Q: The target is a DUF4286 domain-containing protein from the Bacteroidota/Chlorobiota group.

Target sequence: MKIIYNVTVSIDHDVQAEWLTWMKVDHIPAVLATGCFLEAKLSKILAEESGGLAYSIQYLCQDADTLEMYQEKHAPELQNIHHAKYLGKYAAFRTILRVEEVFKK

Starting nanobody, numbered sequentially: EVQLVESGGGLVQAGESLRLSCAASGSTSGIGAMGWYRQPPGKQREGVAAILDNGKTVYAESVKGRFAISKANAKNTVYLQMNSLRPEDTAVYYCKVYRGGGSYWGQGTQVTVSS

Backbone model:
């Protein structure tokens, strides 16, 4: 069963544009280059309550074993890079989802 | 180890074009993405463009529509076509590759755009 590794990031206004560029051209490509994920979707969260500065990155993984390998072998370094670059300017929340069904029209 | 050789930098006038090349050699199996970064004078290194294994390209907003990243088929070579160059594009440009478990940087090539 496919797994979605969702990372929700709240990012400070003063670095948001720089952070978004870095996510697109560096960090997400680096995560995908581990070979653990089939795709990534970067989305701006459209909610007035969030202040408009929150994003979701959904990484699609083929199974739970592959996600576990990513978490063991790759995640510490990649998360440390993000943390070191944006220390004190972001918060992140992670949710692991199992895909139960895909509906298409 | 992956070795990266960059070329194509130089001095040009505003509005002109340059094409950068980066060839990867050594242990190149497992390269999952390649990209270009730049470091403007007195600023931090910033991402410019990346190309994934599946051919998808991504760009910094400041270069979108002017720069194009591409790769040679079945080659470990990435290109950056830079059109309509501006003085603010002046920087040392670095190639970067992502290979599972790590990343590798080139030594950089200077691009200087005079007004």
């Amino acid at each position: 069963m496919k797994i979605i590794y969702n990372v929700t990031v709240s990012i400070d206004h003063d670095v948001q544009a720089e952070w978004l560029t870095w996510m697109k051209v560096d960090h997400i490509p680096a995560v995908l280059a581990t070979g653990c994920f089939l795709e990534a979707k970067l989305s701006k969260i459209l909610a007035e309550e969030s202040g408009g500065l929150a994003y979701s990155i959904q990484y699609l993984c083929q199974d739970a074993d592959t996600l576990e390998m990513y978490q063991e072998k790759h995640a510490p370094e990649l998360q440390n890079i993000h943390h070191a670059k944006y220390l004190g300017k972001y918060a992140a929340f992670r949710t692991i989802l199992r895909v139960e069904e895909v509906f298409k029209k | 180890e992956v070795q990266l050789v960059e070329s194509g930098g130089g001095l040009v006038q505003a509005g002109e074009s340059l094409r950068l090349s980066c060839a990867a050699s050594g242990s190149t199996s497992g390269i999952g993405a390649m990209g270009w970064y730049r470091q403007p004078p007195g600023k931090q290194r910033e991402g410019v463009a990346a190309i994934l294994d599946n051919g998808k390209t991504v760009y910094a907003e400041s270069v979108k529509g002017r720069f194009a990243i591409s790769k040679a088929n079945a080659k470990n070579t990435v290109y950056l076509q830079m059109n309509s160059l501006r003085p603010e594009d002046t920087a040392v440009y670095y190639c970067k590759v992502y290979r599972g478990g790590g990343s590798y940087w080139g030594q950089g090539t200077q691009v200087t755009v005079s007004s």

A: Every structure here, like every gain, loss or neutral effect, is a computational estimate rather than a measurement.

Q: The first mutant is Tyr98→Trp/Arg99→Lys, in the binder's CDR3. Tyr98 hydrogen-bonds to target Asp26 and rests against Ala30 and Ala33, while Arg99 has no lasting contact. What happens?

A: It ranks higher, and both replacements are kept. Trp98 lacks the hydrogen bond but lies against target Asp26, Pro29 and Ala30, and Lys99 grazes Ala33. The broader ring may cover this helical surface better, though the pair's effects cannot be separated here.

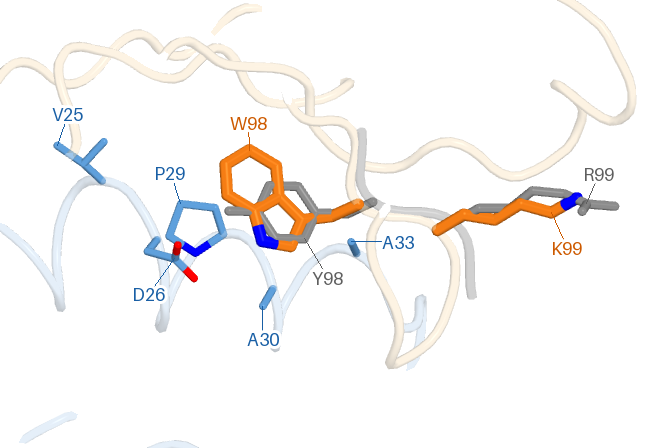
Tyr98→Trp/Arg99→Lys near target Asp26, Pro29, Ala30 and Ala33, with old side chains gray, new ones orange and target residues blue. Throughout, dashed lines are the polar contacts of just the one model drawn; some don't hold up in repeat predictions, and the text doesn't count them.

Q: What about Val58→His in CDR2, where the valine sits against target Lys24 and Val25?

A: This is a far poorer predicted binder, with no reliable placement on the target. A larger, polar ring probably suits this small greasy contact badly.

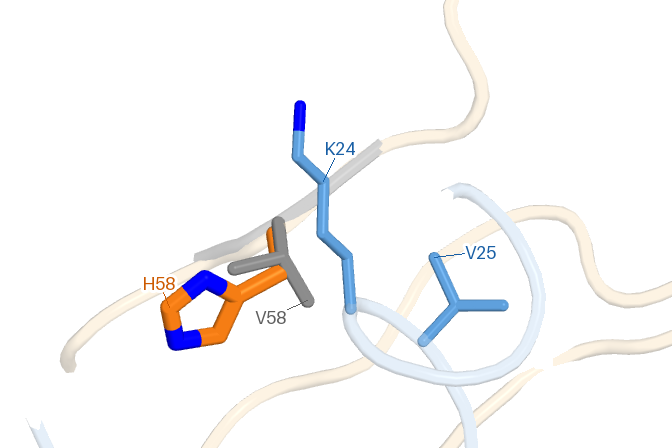
Val58→His beside target Lys24 and Val25.

Q: And Gly32→Gln/Leu52→Pro? Gly32 in CDR1 grazes target Ala33, and Leu52 in CDR2 leans on target Pro29.

A: The mutant ranks much lower, and its position is uncertain. Glutamine might crowd the interface, or proline might distort CDR2.

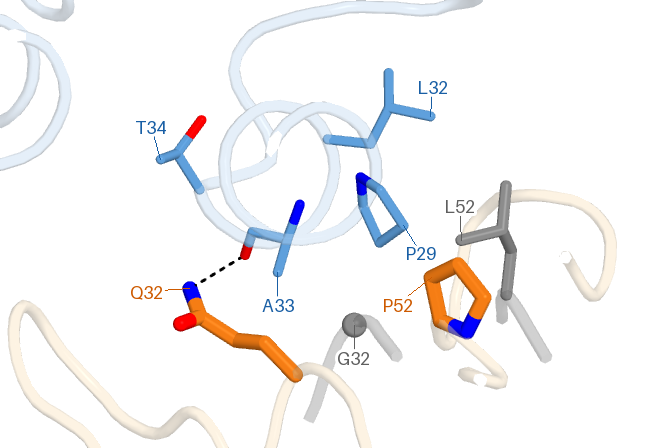
Gly32→Gln/Leu52→Pro near target Pro29, Leu32 and Ala33.

Q: Does Val58→Leu alter the contact with target Lys24 and Val25?

A: The modelled interaction gets weaker. Leucine still meets Lys24 but loses Val25. Taken with histidine, this suggests that valine's compact shape matters as well as its hydrophobicity.

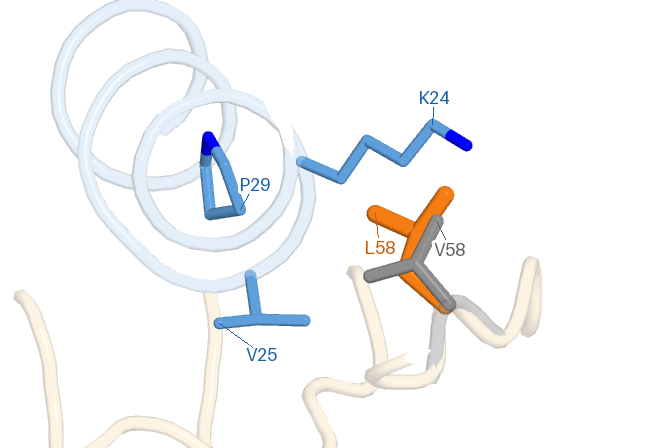
Val58→Leu with target Lys24, Val25 and Pro29.

Q: Next is Gly30→Asn/Gly101→Arg. Gly30 in CDR1 skims target Ala33, and Gly101 in CDR3 skims Thr34, His74, Glu77 and Leu78.

A: By the model, it is much less likely to bind, and no clear binding position emerges. Either glycine may provide needed clearance or backbone flexibility.

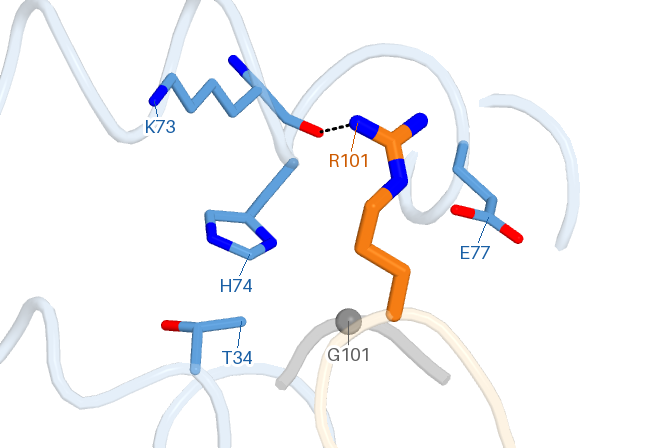
Gly101→Arg near target Thr34, His74 and Glu77.

Q: How does Gly102→Asp fare, at a CDR3 position with no persistent target contact?

A: It ranks higher and is carried forward. The aspartate makes no lasting contact either, so the contacts don't explain the gain.

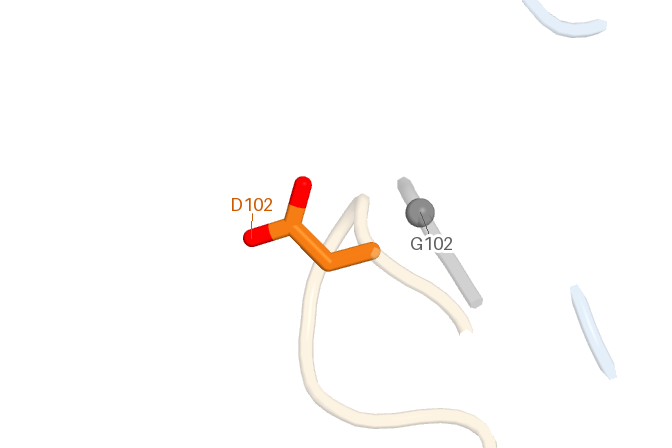
Gly102→Asp, with no target residue close enough to draw.

Q: What of Tyr59→Ala in CDR2, where the tyrosine only brushes target Val25?

A: The ranking is essentially unchanged, and tyrosine stays. Alanine brushes Val25 too, so the ring seems to contribute little.

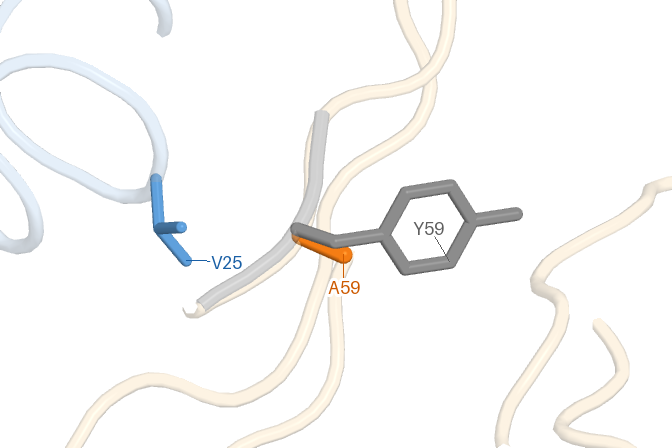
Tyr59→Ala near target Val25.

Q: And Gly101→Ala? The glycine now lightly touches target His74 and Glu77.

A: The modelled interaction gets much weaker. Ala101 presses on Glu77, while binder Ala50 trades target Val25 for Pro29 and Leu52 picks up target Leu32. Target Ala33 loses both its contact with Trp98 and its backbone hydrogen bond to binder Gly100. Even a methyl group appears enough to shift the binder.

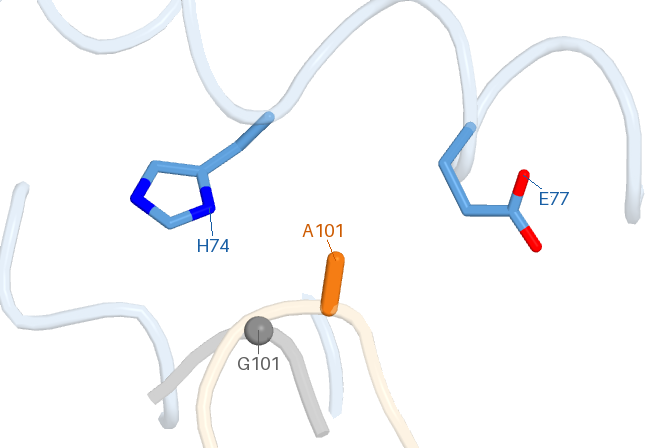
Gly101→Ala beside target His74 and Glu77.

Q: What does Gly32→Asp/Leu52→Arg do to the binder positions facing target Ala33 and Pro29?

A: It makes a far poorer predicted binder, without a dependable placement. Both replacements bring charge to a largely nonpolar patch, and either could be responsible.

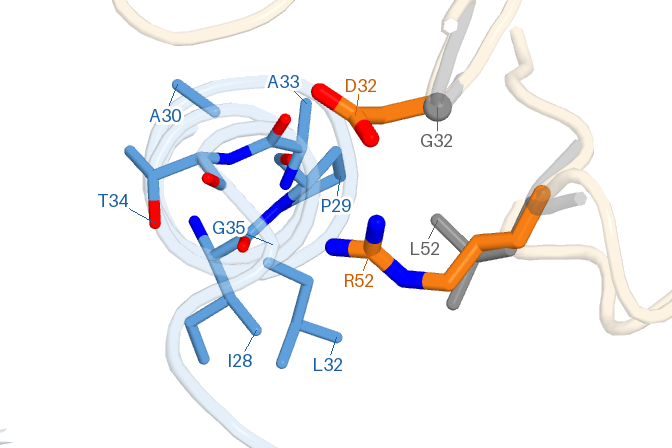
Gly32→Asp/Leu52→Arg laid onto the earlier design's pose, near target Pro29, Leu32 and Ala33.

Q: How about Leu52→Ser alone, at the contact with target Pro29?

A: That ranks far below the best design so far, and the model cannot place it reliably. A short polar side chain presumably cannot supply leucine's hydrophobic fit against the proline ring.

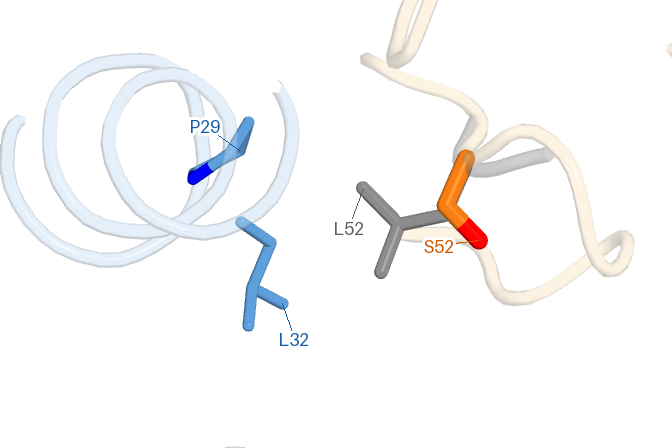
Leu52→Ser laid onto the earlier design's pose, beside target Pro29 and Leu32.

Q: Trp98→Tyr restores the original residue. In the best design so far, the tryptophan covers target Asp26, Ala30 and Ala33. What follows?

A: The modelled interaction weakens sharply. Tyrosine regains its hydrogen bond to Asp26 and still meets both alanines, and framework Tyr37 gains a bond to the target's Val25 backbone. This replacement isolates tryptophan's value: its broad surface seems to outweigh those hydrogen bonds.

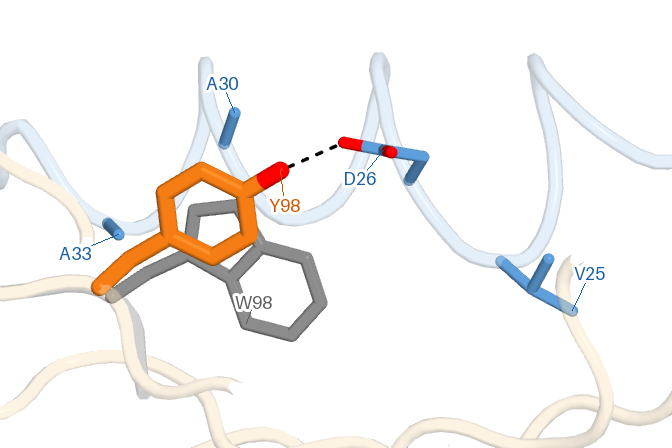
Trp98→Tyr near target Val25, Asp26, Ala30 and Ala33.

Q: What about Ala33→Ile in the binder's CDR1? That alanine just reaches the target's Pro29 and Ala33.

A: The mutant is less likely to bind, by the model. Isoleucine nestles against target Pro29, Leu32 and Ala33, but Val58 loses target Val25 and Gly100 loses its backbone hydrogen bond. The added bulk may wedge the surfaces apart elsewhere.

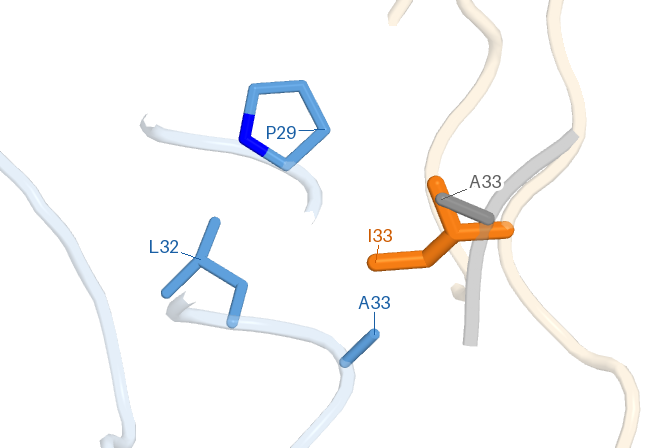
Binder Ala33→Ile facing target Pro29, Leu32 and Ala33.

Q: And Trp98→Arg/Lys99→Phe? Trp98 lies across target Asp26, Ala30 and Ala33, which Lys99 also grazes.

A: It ranks much lower, with no trustworthy arrangement of the complex. Losing tryptophan is a plausible cause, but phenylalanine may contribute.

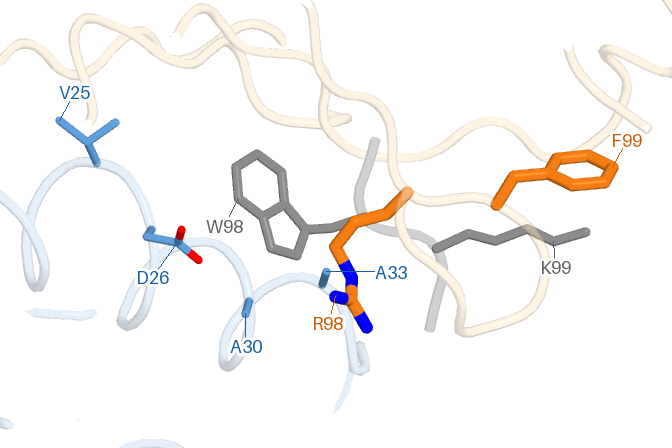
Trp98→Arg/Lys99→Phe near target Asp26, Ala30 and Ala33.

Q: Now consider Lys96→Tyr/Trp98→Lys in CDR3. Lys96 forms a salt bridge with target Asp26, which Trp98 touches along with Ala30 and Ala33.

A: This is a poorer predicted binder. Lys98 takes over the salt bridge and touches Ala30, while Tyr96 hydrogen-bonds to the target's Val25 backbone. These contacts may partly compensate for the missing tryptophan.

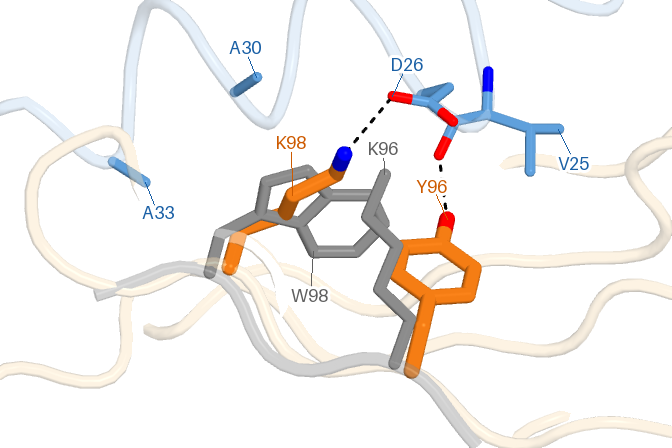
Lys96→Tyr/Trp98→Lys around target Val25, Asp26 and Ala30.

Q: What comes of Tyr59→Trp/Gly101→Arg? Tyr59 brushes target Val25, and Gly101 brushes His74 and Glu77.

A: By the model, binding becomes far less likely, and the placement is unresolved. Arg101 is the likelier cause, since even alanine there is costly, although Trp59 is untested alone.

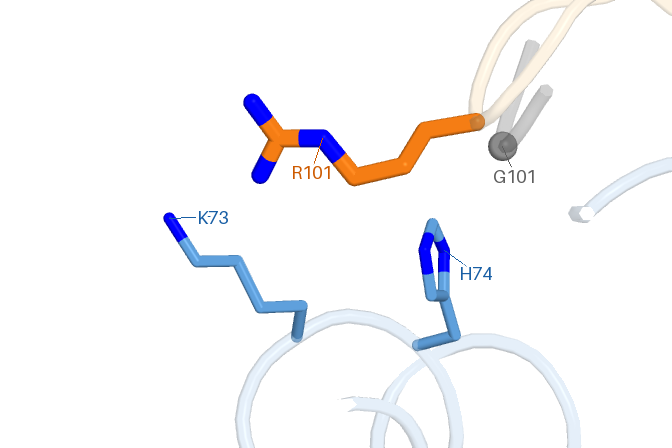
Gly101→Arg near target Lys73 and His74.

Q: And Ala50→Ser in CDR2, where the alanine rests on target Val25?

A: The modelled interaction gets stronger, and serine is kept. It preserves that contact and adds a hydrogen bond to the Val25 backbone, apparently gaining a polar anchor for very little bulk.

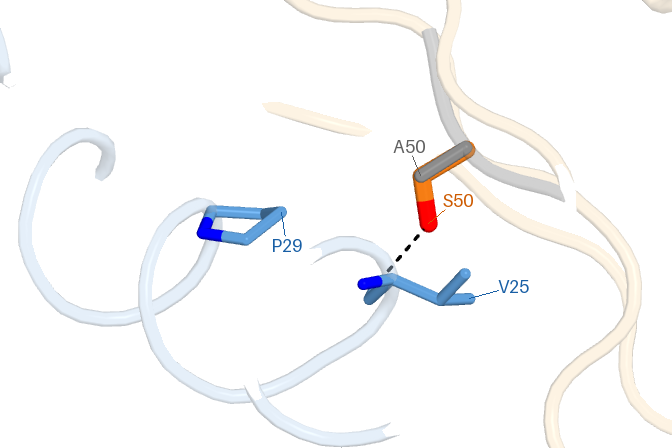
Ala50→Ser beside target Val25 and Pro29.

Q: How does Leu52→Phe do against target Pro29, where the leucine sits?

A: It ranks far lower, and the model finds no convincing placement. Phenylalanine is hydrophobic but perhaps too bulky. With serine also unfavorable, the site seems to need both leucine's size and its chemistry.

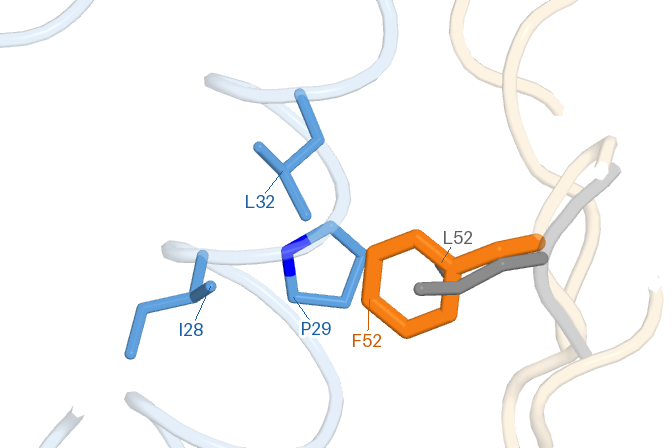
Leu52→Phe near target Ile28, Pro29 and Leu32.

Q: Which design is best overall?

A: The one carrying Ala50→Ser/Tyr98→Trp/Arg99→Lys/Gly102→Asp. It ranks far above the start, though its predicted interface is only moderately certain.

Its sequence: EVQLVESGGGLVQAGESLRLSCAASGSTSGIGAMGWYRQPPGKQREGVASILDNGKTVYAESVKGRFAISKANAKNTVYLQMNSLRPEDTAVYYCKVWKGGDSYWGQGTQVTVSS

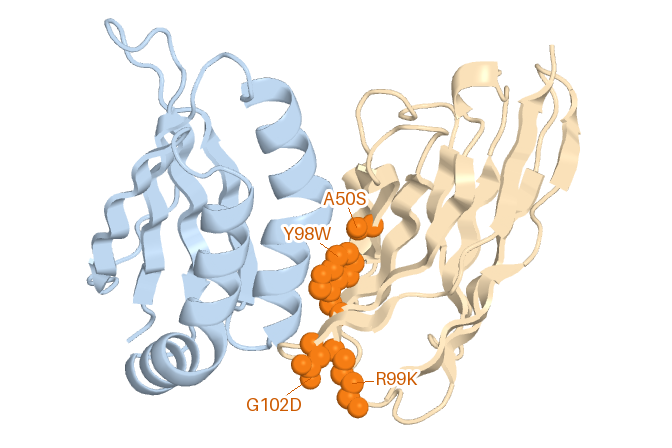
The whole final complex, with the target pale blue, the binder pale orange and side chains that differ from the start as orange spheres.

Q: What does this target want from a binder?

A: The predictions favor a close fit along the target's helical surface from Lys24 to Ala33. On the binder, that means a broad tryptophan at 98 over target Asp26, Ala30 and Ala33, a medium-sized leucine at 52 on Pro29, and a compact valine at 58 against Lys24 and Val25.

Polar anchors complete the modelled interface. Binder Ser50 bonds to the target's Val25 backbone, Lys96 and Tyr37 engage Asp26, and Gly100 pairs with the Ala33 backbone, though of these only serine is tested alone. Asp102 is favored for unclear reasons, and position 59 tolerates alanine.

The predictions argue against any side chain at binder position 101, extra bulk at 33 or 58, and a small polar or large aromatic residue at 52. A new contact seems to help only when the existing fit survives it.